# Designing a minibinder for an Actinomycetes cupin domain-containing protein

The target is a cupin domain-containing protein from Actinomycetes: MVGSPTADDSTGVVVRRPGEGAATWAMGSLFEHLVGAEETDGLLGVSLVTQPPGIATPLHRHTHEAEAFLVLEGHVSYRAGDETYELDDGCFIWLPRSVPHAFRIRGTSPARFVAFTAPGGLMGLYDEVGIPARERRLPGADGLAPEEELPRWGEVGPRYGLEVVGPGIPE

The starting binder has 66 residues: MKKLSNWQKWVMYVLIRQLIIQMKENGSEEEKKRAKKQLKQFKKSVDDDDEYFMEMYDELLKMIKD

All structures and changes in binding described here are computational predictions, and none has been confirmed by measurement.

## The middle of the first helix

Binder V11 rests against target L150 and W153, while binder M56, in the third helix, has no lasting contact. Are V11A and M56Q together predicted to be beneficial, detrimental or neutral?

Detrimental, so the starting design remains the baseline. The binder shifts, its A11 meets target P58 instead, and its W7 leaves target H60, L162 and V164. Alanine may be too small to keep the helix seated, though M56Q could contribute.

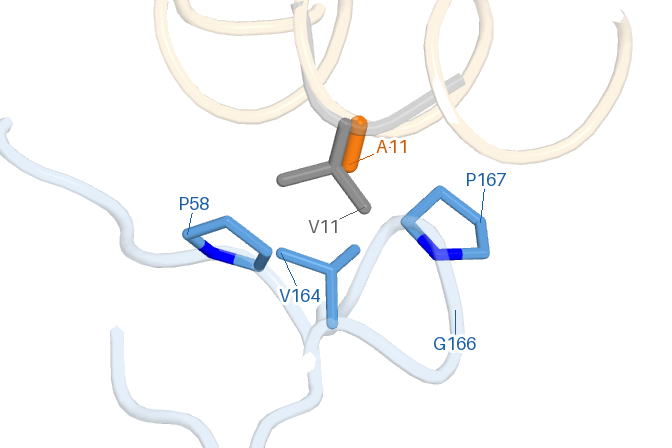
V11A near target P58 and V164, with the old binder laid onto the new pose, the old side chain gray, the new one orange and target residues blue. Each close-up shows one of several predicted models, with close polar atoms joined by dashes; the text follows the consensus of the predictions, so the two can differ.

One turn along, binder V14 touches target I55. Does V14N improve predicted binding?

Yes, and it joins the baseline. The asparagine keeps I55, reaches target M27 and hydrogen-bonds to the backbone of target A56, a bond previously made by binder W10. Binder Y13 also gains a hydrogen bond to target R104. A compact amide probably suits this spot because it can both pack and pair with exposed backbone.

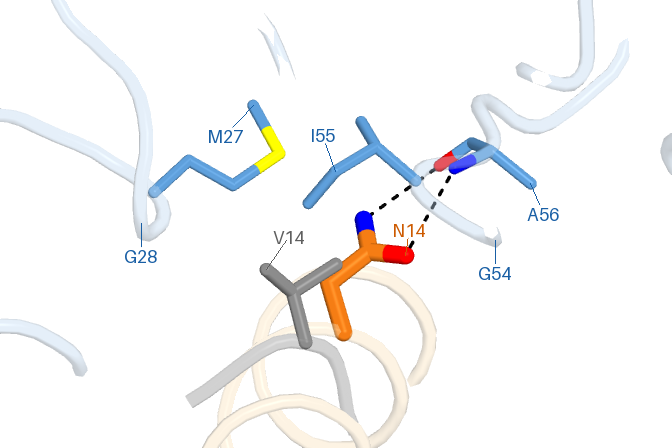
V14N beside target M27, I55 and A56.

Binder W10 spreads over target A56, T57, P58, P167 and G168, and its neighbour V11 meets target L150 and W153. Could W10V with V11E give a tighter modelled hold?

No, a much looser one. Valine keeps only target T57 and P58, while glutamate lies against target M27 and W153. Losing a broad ring and placing a charge among nonpolar side chains are both plausible costs.

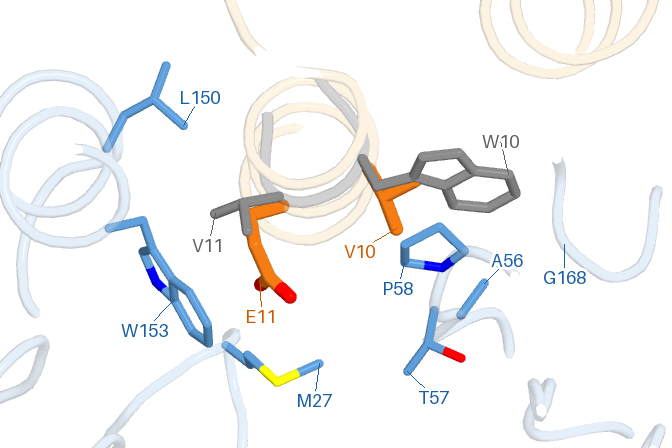
W10V and V11E among target M27, T57, P58 and W153.

Binder L15 sits against target M27, P146 and E149, while E59 in the binder's third helix lies near the similarly charged target E171. Do the predictions make L15V with E59K helpful, harmful or neutral?

Very harmful, and no reliable bound arrangement emerges. Although lysine would seem to complement E171, shorter, beta-branched valine may fill leucine's place poorly and is less favourable in a helix. Neither mutation can be blamed alone.

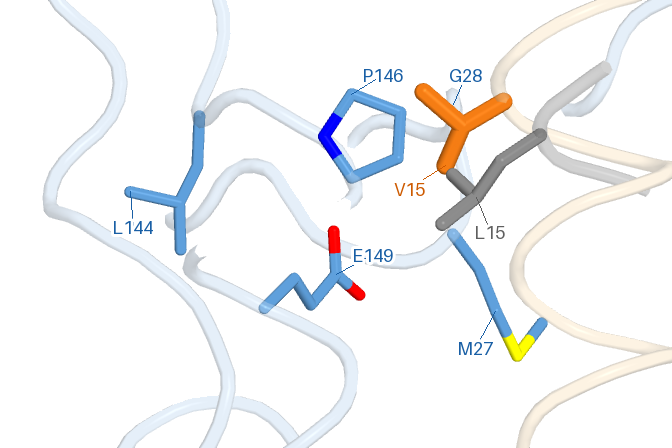
L15V with target M27, P146 and E149.

## Along the length of the first helix

Binder N6 only grazes target V164, as binder L19 does target P146. Does N6D with L19I improve computed binding?

Yes, and both are carried forward. Each new side chain settles more firmly against the same partner, and binder Q38 also meets P146, although binder L4 and Q8 stop packing against target L150. Closer packing at these two edges may explain the gain.

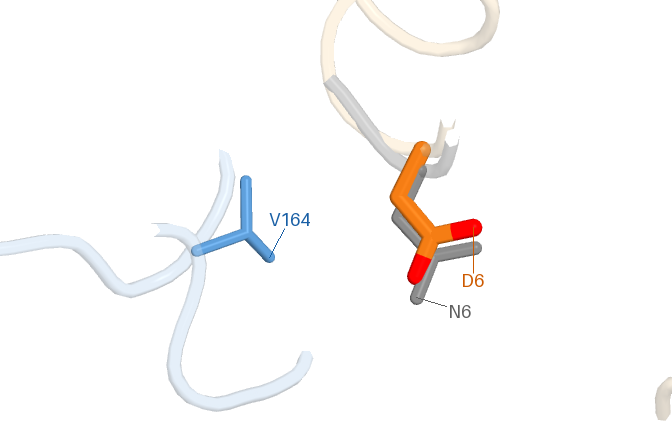
N6D next to target V164.

Could L15G, which removes the binder side chain lying against target M27, P146 and E149, tighten the predicted hold?

No, it loosens it greatly. Glycine hardly reaches P146, and binder N14, Q22 and Q38 lose packing against target M27, G140 and P146, respectively. This single mutation suggests that nonpolar bulk here supports the surrounding interface, though glycine may also weaken the helix.

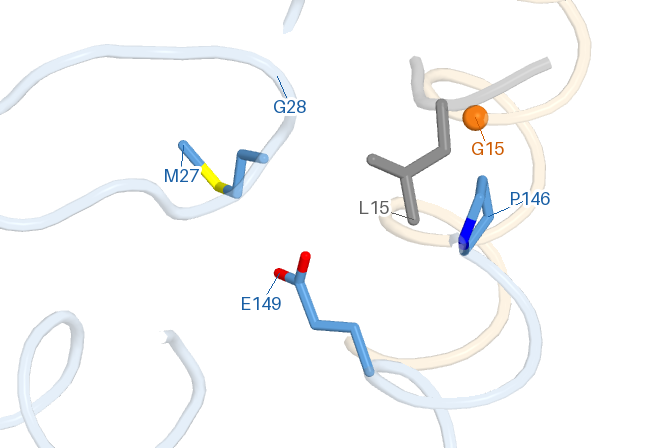
L15G facing target M27, P146 and E149.

Binder W7 nestles among target P58, H60, W153, L162 and V164. Binder Q18 touches target P52 and hydrogen-bonds to the backbone of target P53. Is W7L with Q18N expected to be beneficial, detrimental or neutral?

Detrimental. Leucine loses P58 and H60, while asparagine bonds to the backbone of target G28 instead. The smaller leucine probably underfills the tryptophan's site, but its effect cannot be separated from that of Q18N.

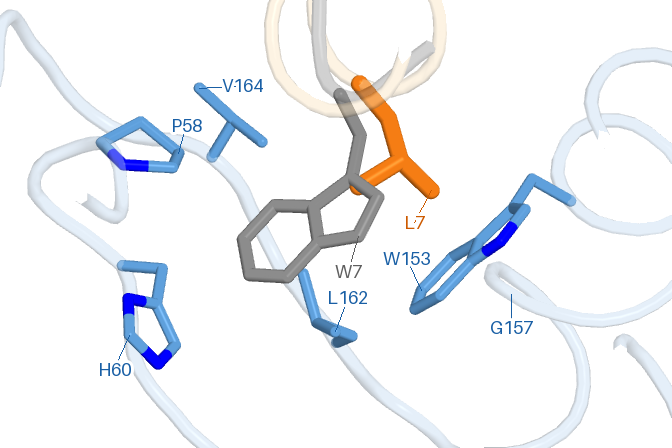
W7L among target P58, H60, W153, L162 and V164.

## Facing the target loop from P53 to A56

Binder N14 lies against target M27 and I55 and bonds to the backbone of target A56. Does N14H improve predicted binding?

No, it makes it far worse, and the binder cannot be placed with confidence. There are no dependable contacts to interpret, but the larger, rigid ring may be unable to reproduce the amide's fit.

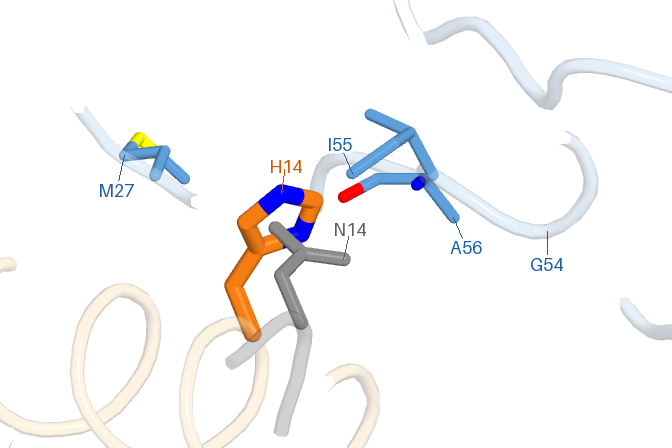
N14H with target M27, I55 and A56.

Binder D6 touches target V164. Binder R17 rests on target G54 and forms a salt bridge with target E171, despite the nearby positive charge of target R104. Could D6G with R17W strengthen the modelled hold?

No, it becomes much weaker. Tryptophan keeps G54 and bonds to the backbone of target P53, but the salt bridge is gone, and glycine only brushes V164. The lost charge pair and a more flexible helix start could both matter.

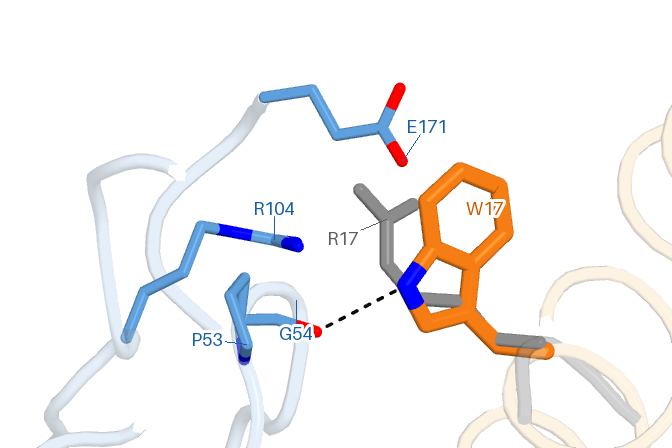
R17W near target P53, G54, R104 and E171.

R17D reverses the charge of that same binder arginine beside target G54, R104 and E171. K37I replaces a lysine in the binder's second helix that scarcely meets target E147. Is this variant predicted to help, hurt or change little?

It hurts badly, leaving no trustworthy model of the complex. Aspartate might attract R104, but it is short and could repel E171. That remains an inference, especially with K37I present.

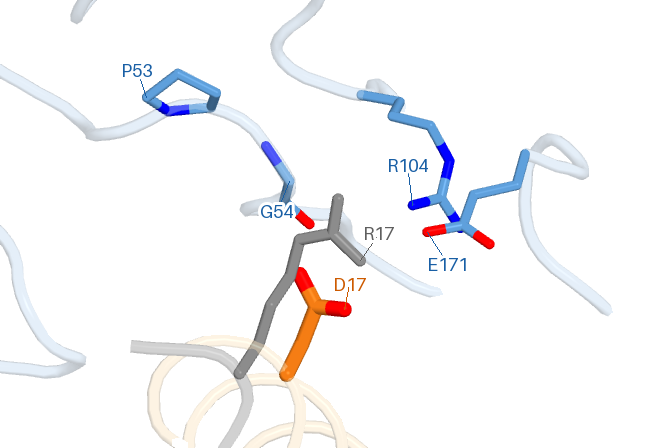
R17D with target G54, R104 and E171.

Does N14S, which shortens the binder side chain contacting target M27, I55 and A56, improve computed binding?

No, it makes it much worse. Serine preserves the I55 contact and the backbone hydrogen bond to A56, but falls short of M27. The hydrogen bond alone appears insufficient, and asparagine's extra reach probably matters too.

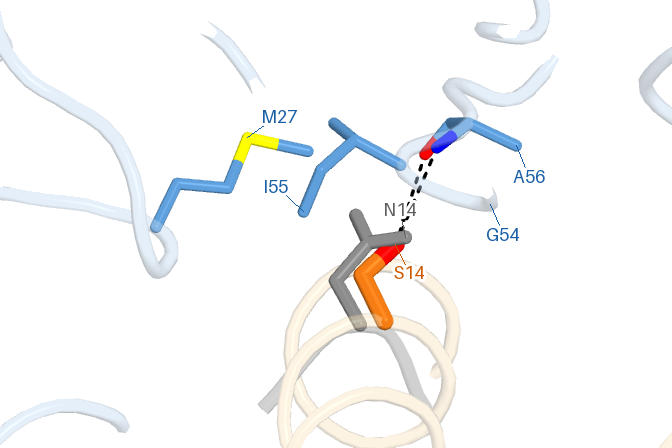
N14S beside target M27, I55 and A56.

## Around target P146 and the rim of the interface

Binder M12 touches target L150, and binder L15 contacts target M27, P146 and E149. Could M12F with L15M give a tighter predicted hold?

Yes, and both enter the baseline. Phenylalanine spans L150 and P146, while methionine keeps all of leucine's partners. Binder R17 also gains hydrogen bonds to the target backbone at P53 and G54. A broad ring beside a flexible nonpolar chain may cover this patch better, though the credit cannot be divided.

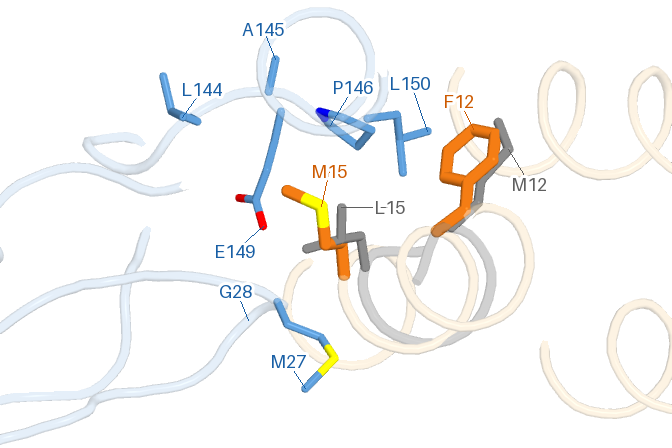
M12F and L15M against target M27, P146, E149 and L150.

Binder I19 touches target P146. In the third helix, binder Y52 lies on target P167 and bonds to the backbone of target G168. Are I19F and Y52W together computed to be beneficial, detrimental or neutral?

Detrimental. Phenylalanine still meets P146, and tryptophan touches target P167 and P170 but loses the G168 bond. Binder R17 also loses its bond to target G54. The added aromatic surface may not repay these lost polar contacts.

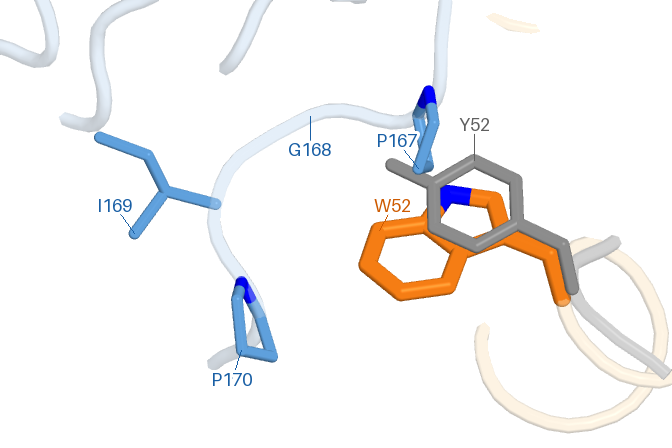
Y52W beside target P167, G168 and P170.

Binder M15 fits against target M27, P146 and E149, while binder Q22 rests on target G140. Does M15R with Q22I improve modelled binding?

No, it makes it far worse. Arginine keeps M27 and P146, forms a salt bridge with E149 and bonds to the backbone of target L144. However, isoleucine finds no steady partner, and binder Q18 loses target L138 and P139. Those losses, or the cost of partly burying a charge, may outweigh the new bonds.

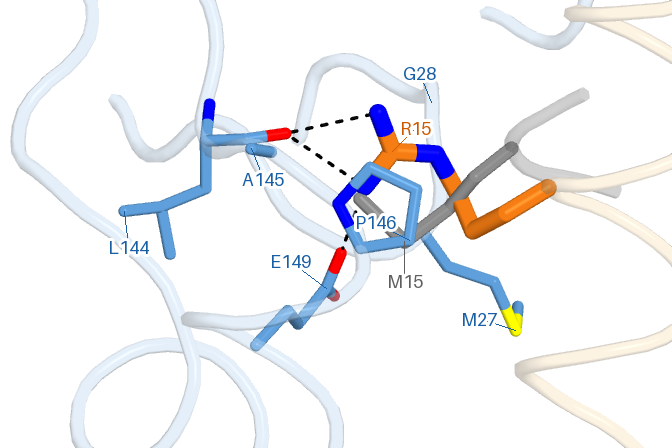
M15R among target M27, L144, P146 and E149.

M15Q puts an uncharged amide in that same site between target M27, P146 and E149. Q38N shortens a residue in the binder's second helix that touches P146 and hydrogen-bonds to target E147. Could the pair tighten the expected hold?

No, it loosens it. Binder Q15 bonds to E149 but loses M27, while binder N38 only skims P146 and lacks the E147 bond. This fits a preference for nonpolar packing at position 15, although shortening residue 38 may also be responsible.

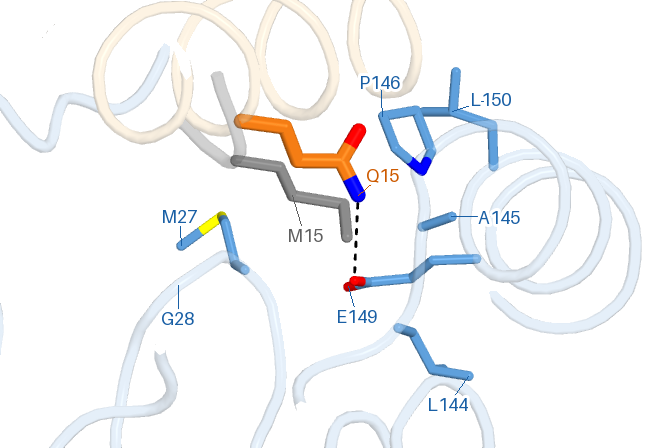
M15Q near target M27, P146 and E149.

## The target loops around G28 and P52

Binder Q18 now touches target G28, P52 and L138 and bonds to the backbone of target P139, whereas binder I21 meets only target P53. Is Q18S with I21Y predicted to be beneficial, detrimental or neutral?

Beneficial, and both are kept. Serine hydrogen-bonds to the G28 backbone, tyrosine spreads across target P52, P53, P110 and L138, and binder Q22 takes over the P139 bond. The small residue may make room for the ring one turn away, and aromatic rings generally pack well against prolines.

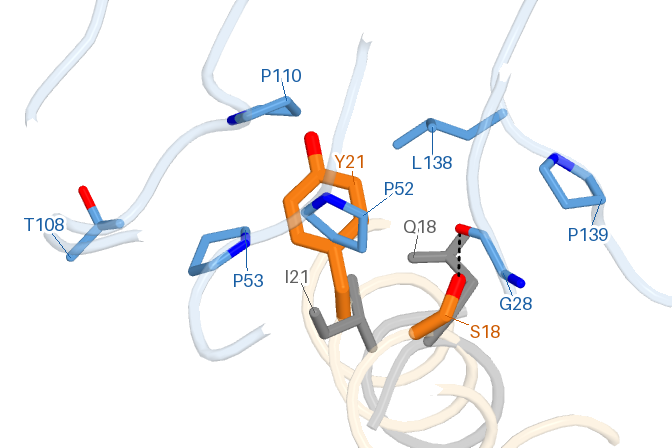
Q18S and I21Y among target G28, P52, P53, P110 and L138.

Binder W7 contacts target P58, H60, L162 and V164, and binder N14 still engages target M27, I55 and the A56 backbone. Does W7F with N14F improve predicted binding?

No, it makes it much worse. Binder F7 gains target W153 but loses P58 and H60. Binder F14 touches target M27, I55, A56 and T57, yet its ring cannot supply the hydrogen bond, and binder Y13 loses its bond to target R104. Both mutations plausibly give up a specific fit.

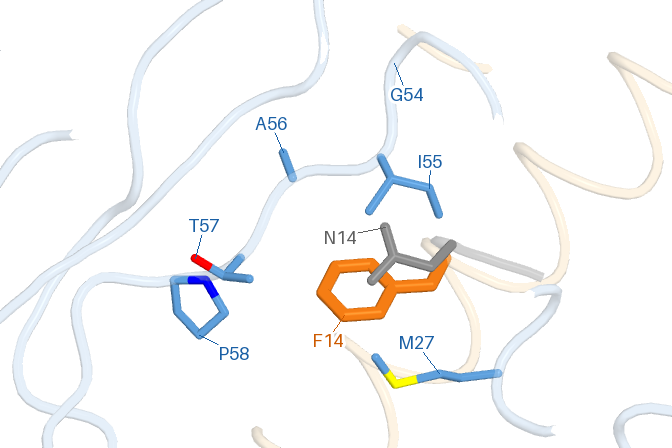
N14F against target M27, I55, A56 and T57.

## The whole interface

The best design carries N6D, M12F, V14N, L15M, Q18S, L19I and I21Y. It is predicted to bind far better than the start, with a confidently modelled interface.

Its sequence is: MKKLSDWQKWVFYNMIRSIIYQMKENGSEEEKKRAKKQLKQFKKSVDDDDEYFMEMYDELLKMIKD

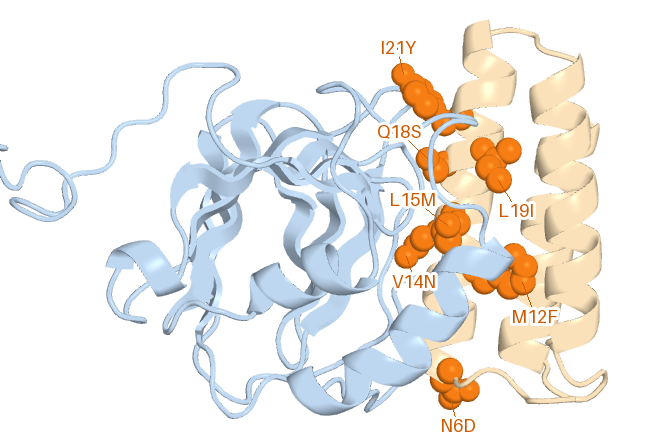
The final complex, with the target pale blue, the binder pale orange and side chains that differ from the start as orange spheres.

The predictions favour a binder whose first helix carries most of the interface. They favour tryptophans at binder positions 7 and 10 around target P58, with nonpolar valine at 11 against target L150 and W153. Near target P146 and M27, they favour phenylalanine at 12 with a long nonpolar side chain, such as methionine, at 15. Serine at 18 paired with tyrosine at 21 suits target G28 and the neighbouring prolines.

Among polar contacts, the clearest preference is asparagine at binder position 14, which reaches both target M27 and the A56 backbone. Valine, serine and histidine each fare worse there. The favoured design also keeps its R17 paired with target E171, its Q38 bonded to target E147 and its Y52 bonded to target G168.

The predictions argue against shrinking binder residues 7, 10 or 15, putting a charge at 11 or a polar group at 15, placing a ring at 14, and giving up the arginine at 17. Apart from the single mutations at 14 and L15G, these lessons come from paired mutations, so each residue's own share is less certain.